The target is a helix-turn-helix domain-containing protein from Burkholderiaceae: MQTLDKPTVCEQLAISERTLDGWVREGRFPPPVRVGKRCYWAAEAIQTWYAAQFAAQLAFNPSLGRRPTGVPASTKQKTR

The starting binder is a nanobody (VHH): QVQLVESGGGLVQAGDSLRLSCAASGRGFTILDMAWFRQAPGKEREFVAAISMSFDNTYYADSVRGRFTISKDNAKNTVNLRMNSLKSEDTAIYYCAAFARRKGSDDSDLNPDDYWGQGTQVTVSS

In silico complex, binder last:
Amino acid sequence: MQTLDKPTVCEQLAISERTLDGWVREGRFPPPVRVGKRCYWAAEAIQTWYAAQFAAQLAFNPSLGRRPTGVPASTKQKTR
Amino acid sequence: QVQLVESGGGLVQAGDSLRLSCAASGRGFTILDMAWFRQAPGKEREFVAAISMSFDNTYYADSVRGRFTISKDNAKNTVNLRMNSLKSEDTAIYYCAAFARRKGSDDSDLNPDDYWGQGTQVTVSS
């Protein structure tokens, strides 16, 4: 199982450590496993989280002023 | 600012293959995702395929799954769309999109900003 430390996660997401800590604290990002003062994430947990966020991003982008059509169904259940 | 340049469009016959490319550039930005959208005459723009630049996840609209393949070259911030078994229904202007953040962002938004290319025409004749 591949793991990533906090600096690596921040680099991959292009965010500061402050932002990442806030996302974890608010329940918007998977919590780390802590080993002493270091934080580690399973790469697969981040990939799963990212896939869910990306699907939602593709469905809606307010910078366009208009939603693109034909975006795949969200990974979250939205219809019966 | 992130700039996108698409290439590879053209006129082909049904059943043929075509390869589209898109290169993204933007100093001080990280390209998080790249995607292809298309717009046929008289229709709304629709999603085609996307790829995560950091996590290797790929996504396809149902109408192209199994026929189109998206791939990336992180060293050049480039994505390619190989379109196999083309149909007349695939005729459209294909737009490249990139989703990017300024490096080290303190922005709490989960959604990066979007950037769009000018489009490249793909025409599939029967």

The site had two main parts. One was the target's loop from Ala14 to Ser16, with the flanking helical residues Gln12, Leu13, Thr19 and Trp23 and nearby Arg28, met mostly by the binder's CDR3. The other was a largely hydrophobic helical face from Ile46 to Leu58, covered by all three CDRs and some framework.

All structures and binding effects here came from computation, with no experiment behind them. Every mutation was made in the binder, on the best design so far, and judged against it. Numbering is sequential along each chain, with no antibody scheme applied.

The first step combined F99A and R101N in CDR3, and predicted affinity decreased sharply. Phe99 had rested against the target's Phe54 and Gln57, while Arg101 had lain along Ala14 and Ile15 and hydrogen-bonded to the Leu13 backbone. The variant had no reliable binding pose. Shortening both side chains probably weakened the hold on both parts of the site, though their shares could not be separated.

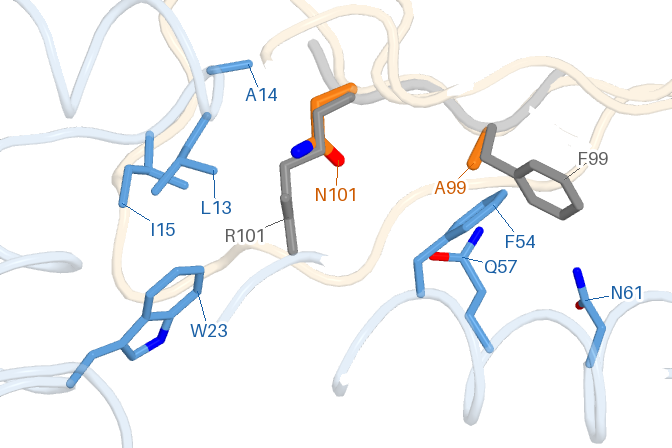
F99A and R101N near the target's Leu13, Ala14, Ile15, Phe54 and Gln57, with old side chains in gray, new ones in orange and target residues in blue. These views use one predicted model apiece and draw its polar contacts as dashes; the text counts only contacts that most of the models share.

Y59M, in CDR2, left predicted affinity about the same. The tyrosine had covered the target's Ala51 and Phe54, whereas methionine met Ala55 in a shifted pose, and the binder's Gly104 gained a backbone bond to Ala14. One set of contacts seemed to substitute for another, and Tyr59 stayed.

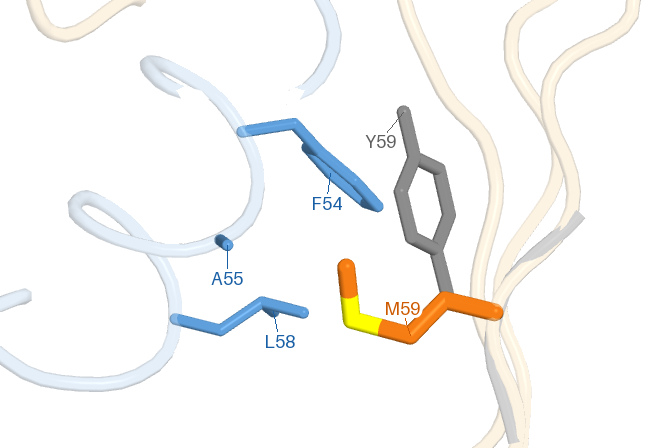
Y59M beside the target's Phe54, Ala55 and Leu58.

L32Y together with S108L came out far behind in the prediction. Leu32 in CDR1 had touched the target's Leu13 and bonded to Tyr50 through its backbone, and the backbone of Ser108 in CDR3 had bonded to Trp23 and Arg28. No dependable pose emerged. Both replacements were bulkier, so either might have crowded the interface.

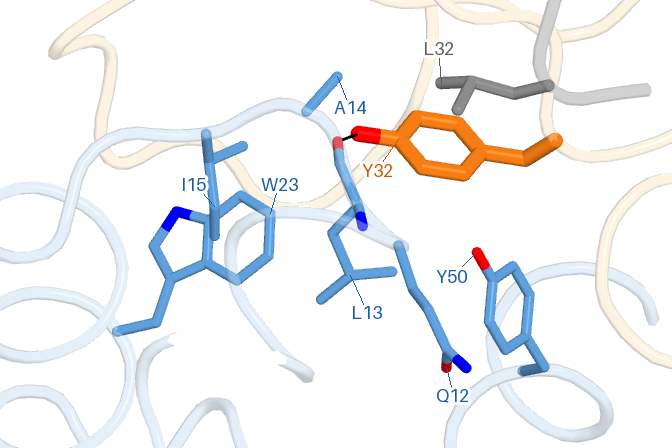
L32Y with the target's Gln12, Leu13, Ala14 and Tyr50.

With T30V and T58L, predicted affinity increased, and both were carried forward. Valine in CDR1 sat against the target's Ala14 as threonine had, and its all-carbon side chain may have suited that methyl group better. The binder's position 58, in CDR2, had no consistent target contact before or after. As the pose shifted, Gly104 gained a backbone bond to the target's Ala14 and Leu32 lost its bond to Tyr50. Neither mutation could be credited alone.

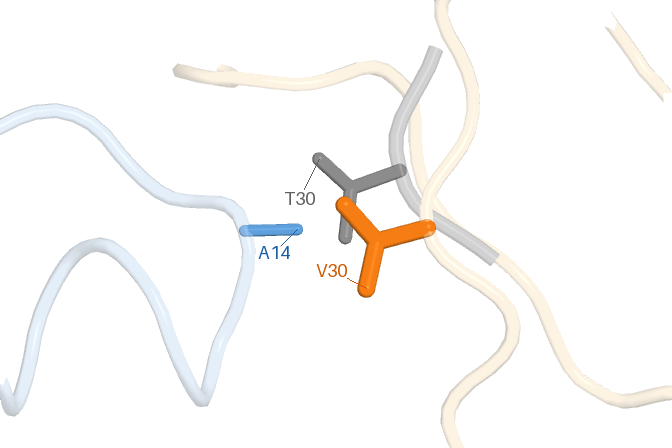
T30V next to the target's Ala14.

S105L, in CDR3, was expected to be a much weaker binder. The backbone of Ser105 had hydrogen-bonded to the target's Ala14, Ser16 and Thr19, and with leucine the complex could not be modelled with confidence. Backbone bonds need a close approach, which a large branched side chain may have prevented.

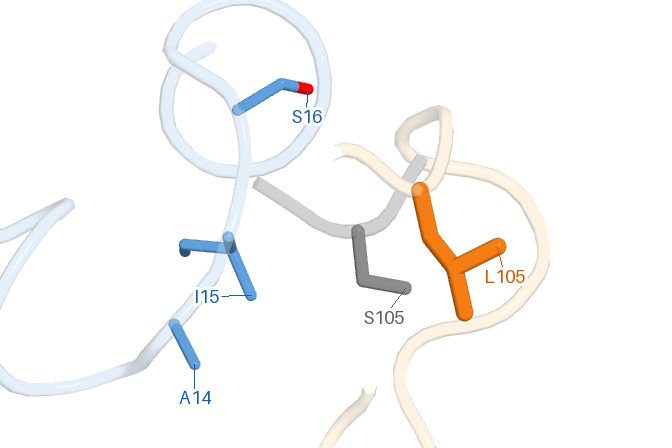
S105L at the target's Ala14, Ile15 and Ser16.

Predicted affinity was also far lower with D33F in CDR1. Aspartate had contacted the target's Tyr50 and Phe54 and hydrogen-bonded to the tyrosine, while phenylalanine kept only the Phe54 contact. The pose moved, the binder's Phe55 lost the target's Leu13, and Phe99 lost Phe54. Even among aromatic neighbours, a small polar group apparently fitted better than another ring.

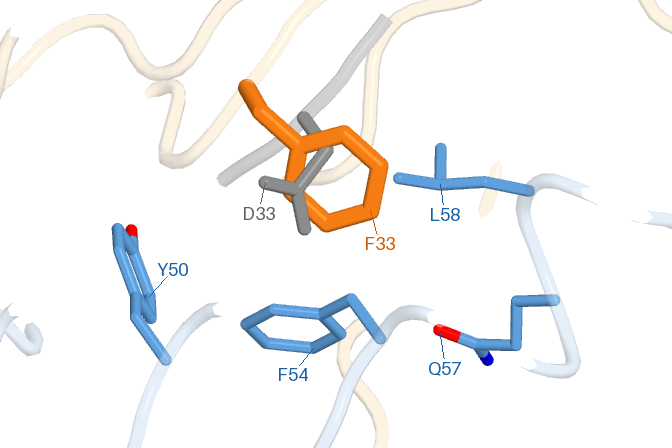
D33F facing the target's Tyr50 and Phe54.

S54N, in CDR2, came out ahead in the prediction and joined the best design so far. Serine had by then only grazed the target's Gln12, whereas asparagine hydrogen-bonded to its backbone, plausibly because the amide reached farther. In the adjusted pose, the binder's Tyr59 also met the target's Ala55, and framework Trp116 met Leu64 and Gly65.

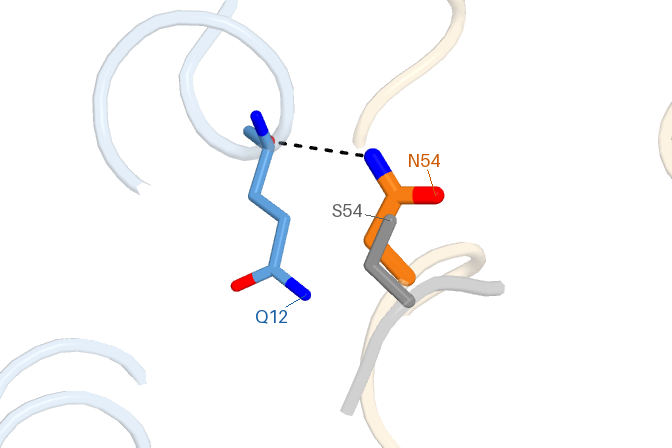
S54N beside the target's Gln12.

The next step, D109V in CDR3, was expected to reduce affinity. Aspartate had only brushed the target's Trp23 and Arg80, and valine did little more with Trp23 and Arg28. Elsewhere, Gly104 lost its bond to the target's Ala14, Tyr59 lost Ala55, and Asp106 changed how it bonded to Thr19. The marginal contacts at 109 did not explain the decline, which may have come through the shape of the loop.

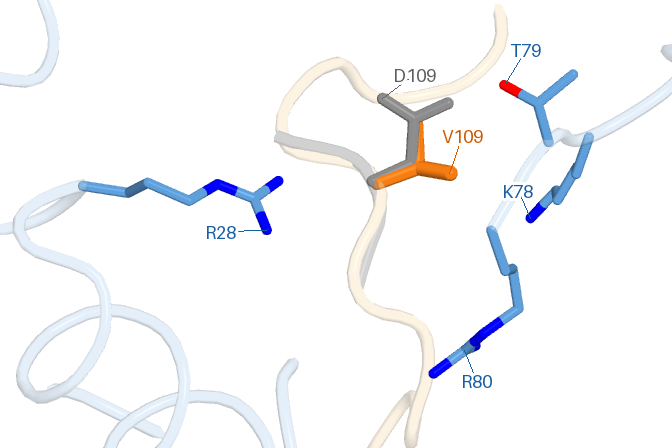
D109V near the target's Arg28, Lys78 and Arg80.

S108W lowered predicted affinity steeply. The backbone of Ser108 had been bonded to the target's Trp23, and the variant yielded no trustworthy pose. This time the position was changed alone, and the result suggested that this part of CDR3 could not accommodate a large side chain.

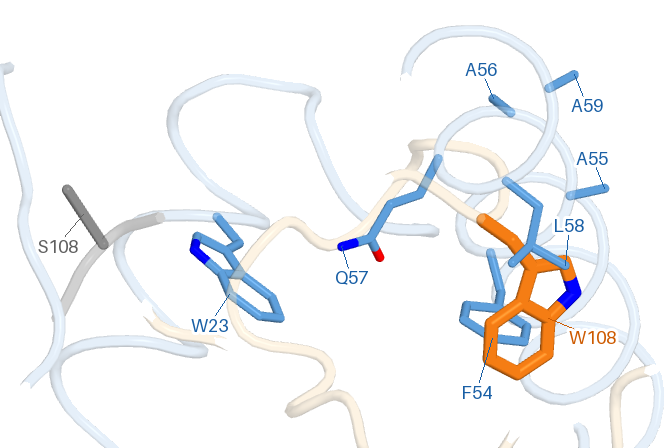
S108W with the target's Trp23 and the stretch from Phe54 to Ala59.

F55Y, in CDR2, fell far behind in the prediction. Phenylalanine had nestled among the target's Gln12, Ile46, Gln47 and Tyr50, and with tyrosine no convincing pose was found. The two differ by just a hydroxyl, so the pocket probably lacked either room or a hydrogen-bond partner for it.

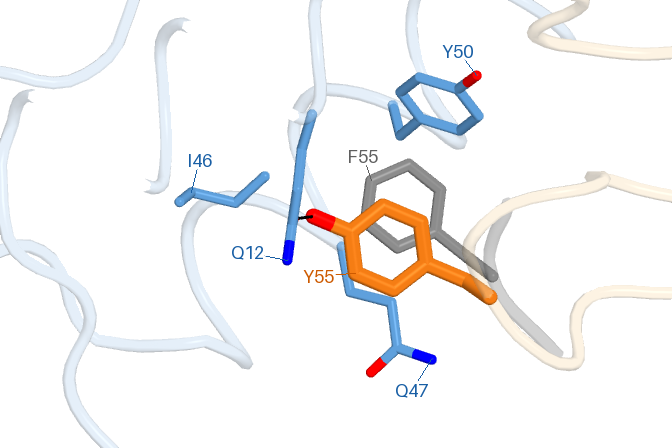
F55Y among the target's Gln12, Ile46, Gln47 and Tyr50.

D107T, in CDR3, was expected to enhance affinity and was kept. Aspartate had made only glancing contact with the target's Thr19 and Lys78. With threonine the pose shifted and this residue's backbone bonded to Thr19 and Trp23, while the binder's Asp106 and Ser108 gave up their respective backbone bonds to those residues and Tyr59 lost the target's Ala55. Since bonds were mostly redistributed, the benefit may have come from a better-seated loop or from having less charge near the interface.

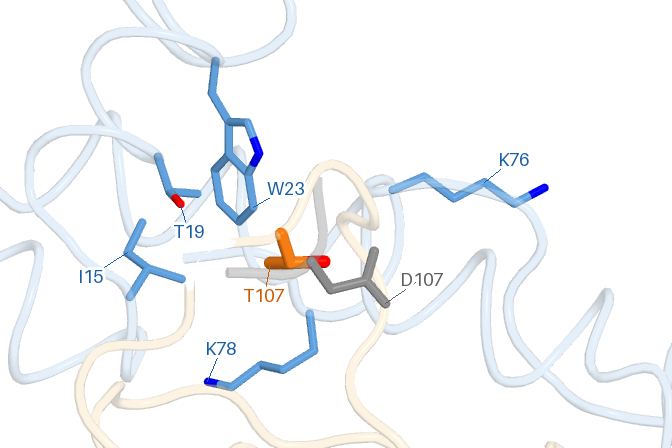
D107T near the target's Thr19, Trp23 and Lys78.

For S108P, predicted affinity was much lower. The backbone of Ser108 now bonded to the target's Arg28, and the proline variant could not be placed reliably. Proline restricts the backbone and has no amide hydrogen. Together with the tryptophan result, this suggested a need for both small size and a particular backbone geometry.

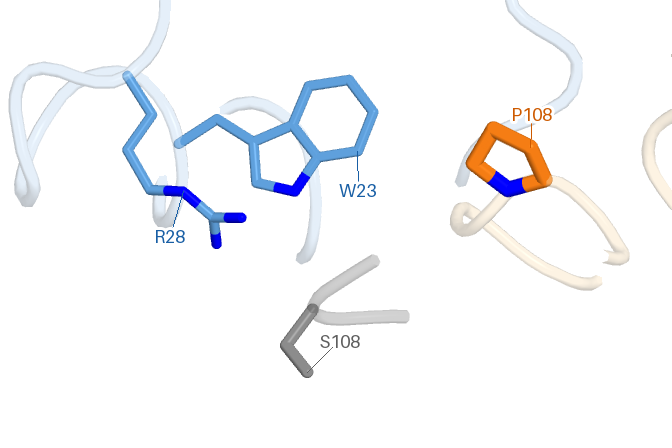
S108P by the target's Trp23 and Arg28.

R101M was expected to reduce affinity greatly. Methionine only skimmed the target's Leu13, Ala14 and Ile15, losing arginine's packing and its bond to the Leu13 backbone. The binder's Phe37, Tyr59 and Phe99 each lost a contact on the helical face, and gains elsewhere, including a salt bridge from Asp109 to the target's Arg28, did not compensate. A long chain seemed insufficient without the hydrogen-bonding tip.

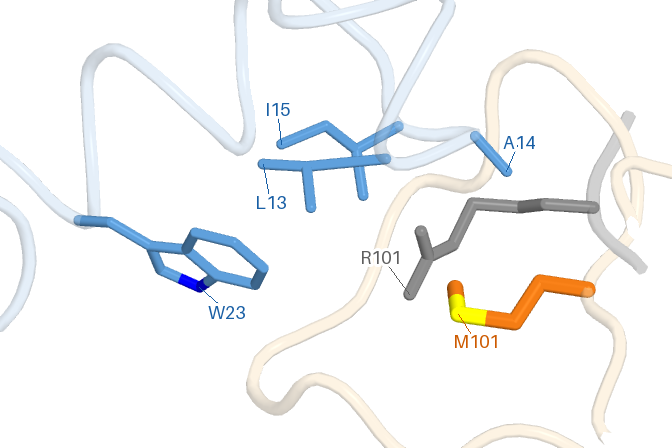
R101M alongside the target's Leu13, Ala14 and Ile15.

D33I came out far behind in the prediction. Isoleucine still touched the target's Tyr50 and Phe54 but could not hydrogen-bond to the tyrosine. The binder's Ser52 also lost Tyr50, and Asn57 lost a bond to the target's Gln47. Both hydrophobic replacements at 33 removed the Tyr50 hydrogen bond, making that loss the likeliest shared cause.

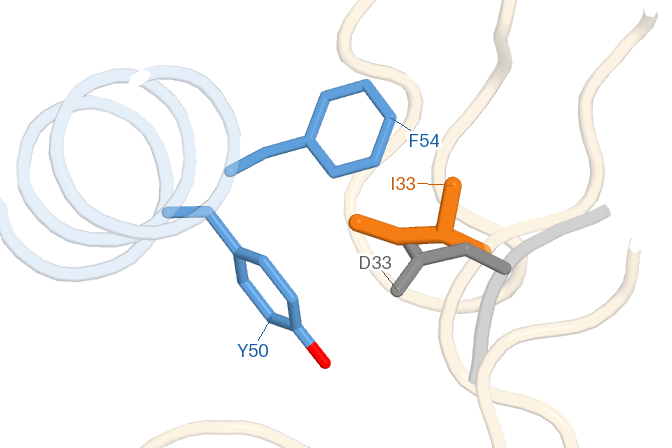
D33I against the target's Tyr50 and Phe54.

With S105G, predicted affinity decreased. Glycine kept a backbone bond to the target's Ser16 but lost those to Ala14 and Thr19. In the shifted pose, Gly104 also let go of the target's Ala14, and Thr107 of Trp23. Where leucine had probably been too big, glycine may have been too flexible to hold the loop in shape.

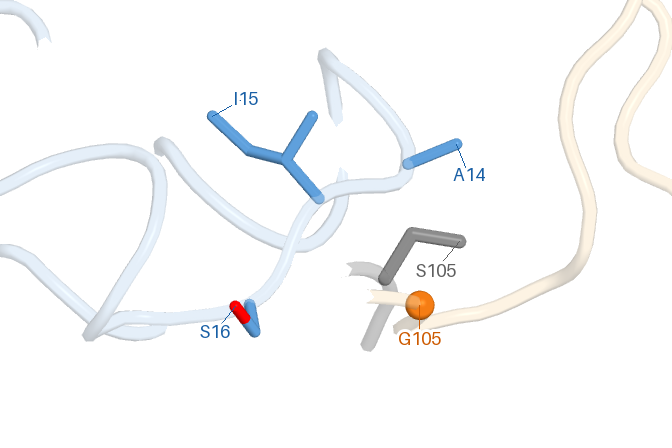
S105G at the target's Ala14, Ile15 and Ser16.

The pair D109E and L110T, in CDR3, gave what was expected to be a far weaker binder. Asp109 had scarcely reached the target's Trp23, but Leu110 had been lodged against Trp23, Arg28 and Trp49. The variant's pose was too uncertain to interpret. Putting a shorter, polar residue against two tryptophans was the more obvious suspect, although this step did not isolate it.

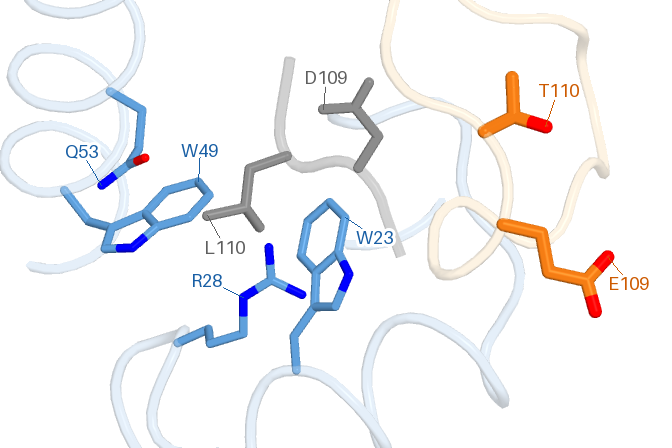
D109E and L110T near the target's Trp23, Arg28, Trp49 and Gln53.

G104Y, in CDR3, brought a large drop in predicted affinity. Tyrosine retained glycine's backbone bond to the target's Ala14 and added packing on Ile15. However, the pose moved, and the binder's Phe99 and Pro112 both lost the target's Gln57. The extra bulk at one part of the site may have levered CDR3 away from the other.

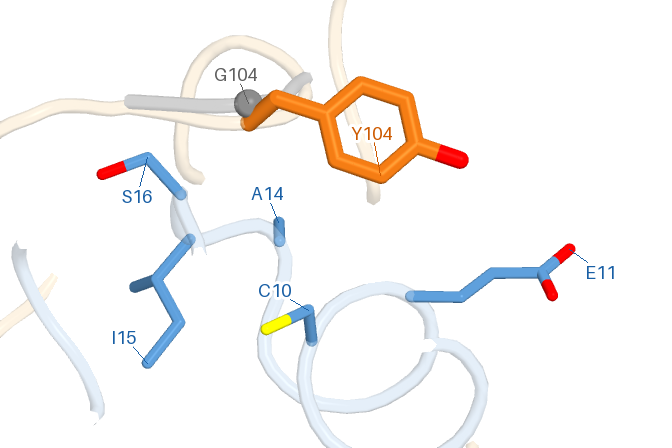
G104Y beside the target's Ala14, Ile15 and Ser16.

Predicted affinity was far lower for F99V as well. The ring had spanned the target's Phe54 and Gln57, while valine hardly reached Gln57. The binder shifted, and its Phe37, Asn57 and Tyr59 lost contacts with the target's Leu58, Gln47 and Ala51, respectively. Consistent with the earlier alanine-containing pair, a large side chain here seemed to support the fit along the whole helical face.

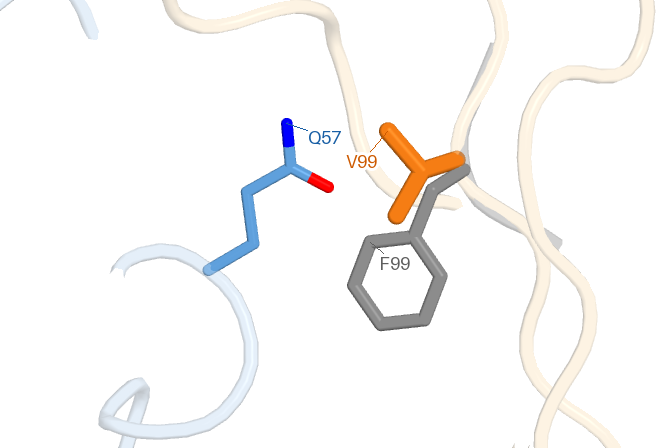
F99V near the target's Gln57.

L32V was expected to reduce affinity substantially. Leucine had reached the target's Leu13, whereas the shorter valine contacted Tyr50 in an altered pose. The binder's Phe55 lost the target's Tyr50, Asn57 lost its bond to Gln47, and Pro112 lost its bond to Gln57. Leucine's length and shape appeared to matter, which would also fit the earlier, ambiguous result with tyrosine.

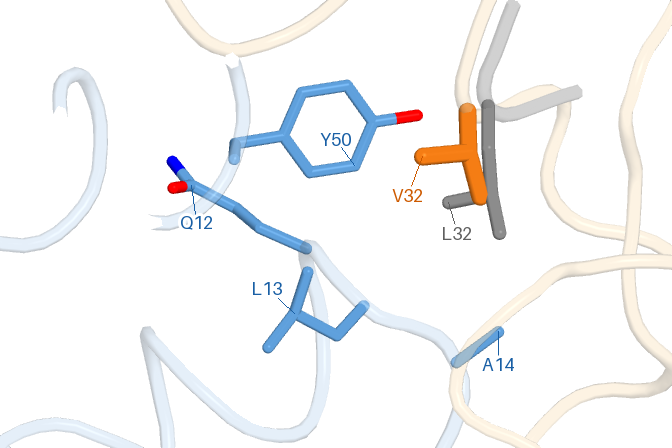
L32V with the target's Gln12, Leu13, Ala14 and Tyr50.

The best design overall carried T30V, S54N, T58L and D107T. It had a confidently modelled interface, and its predicted affinity was far higher than that of the starting nanobody: QVQLVESGGGLVQAGDSLRLSCAASGRGFVILDMAWFRQAPGKEREFVAAISMNFDNLYYADSVRGRFTISKDNAKNTVNLRMNSLKSEDTAIYYCAAFARRKGSDTSDLNPDDYWGQGTQVTVSS

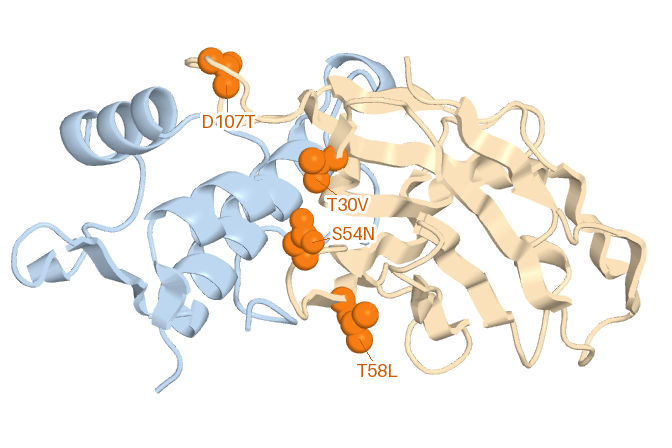
The whole final complex, with the target in pale blue, the binder in pale orange and the side chains that differ from the start as orange spheres.

On this target's helical face, the predictions favor closely fitted hydrophobic side chains around a polar anchor. The binder's Phe55 filled the pocket by the target's Ile46 and Tyr50, Phe99 covered Phe54 and Gln57, and Asp33 supplied a hydrogen bond to Tyr50. Position 59 was more forgiving, accepting methionine in place of tyrosine. Leucine suited position 32, against the target's Leu13, and probably position 110, against Trp23 and Trp49, though that one was only changed in a pair.

From the target's Gln12 to Arg28, the predictions favor hydrogen bonding, much of it involving backbone. That meant Asn54 and Arg101 reaching the target's main chain at Gln12 and Leu13, and a compact CDR3 stretch of Gly104, Ser105, Thr107 and Ser108 whose own backbone bonded to the target. Val30 and Leu58 in the binder were favorable as a pair.

The changes to avoid, according to the predictions, are added bulk at the binder's positions 104, 105 or 108, glycine at 105, proline at 108, a hydroxyl on Phe55, smaller side chains at 32 or 99, and hydrophobic replacements for Asp33, Arg101 or Asp109. The gains came from modest substitutions that left the main anchors in place.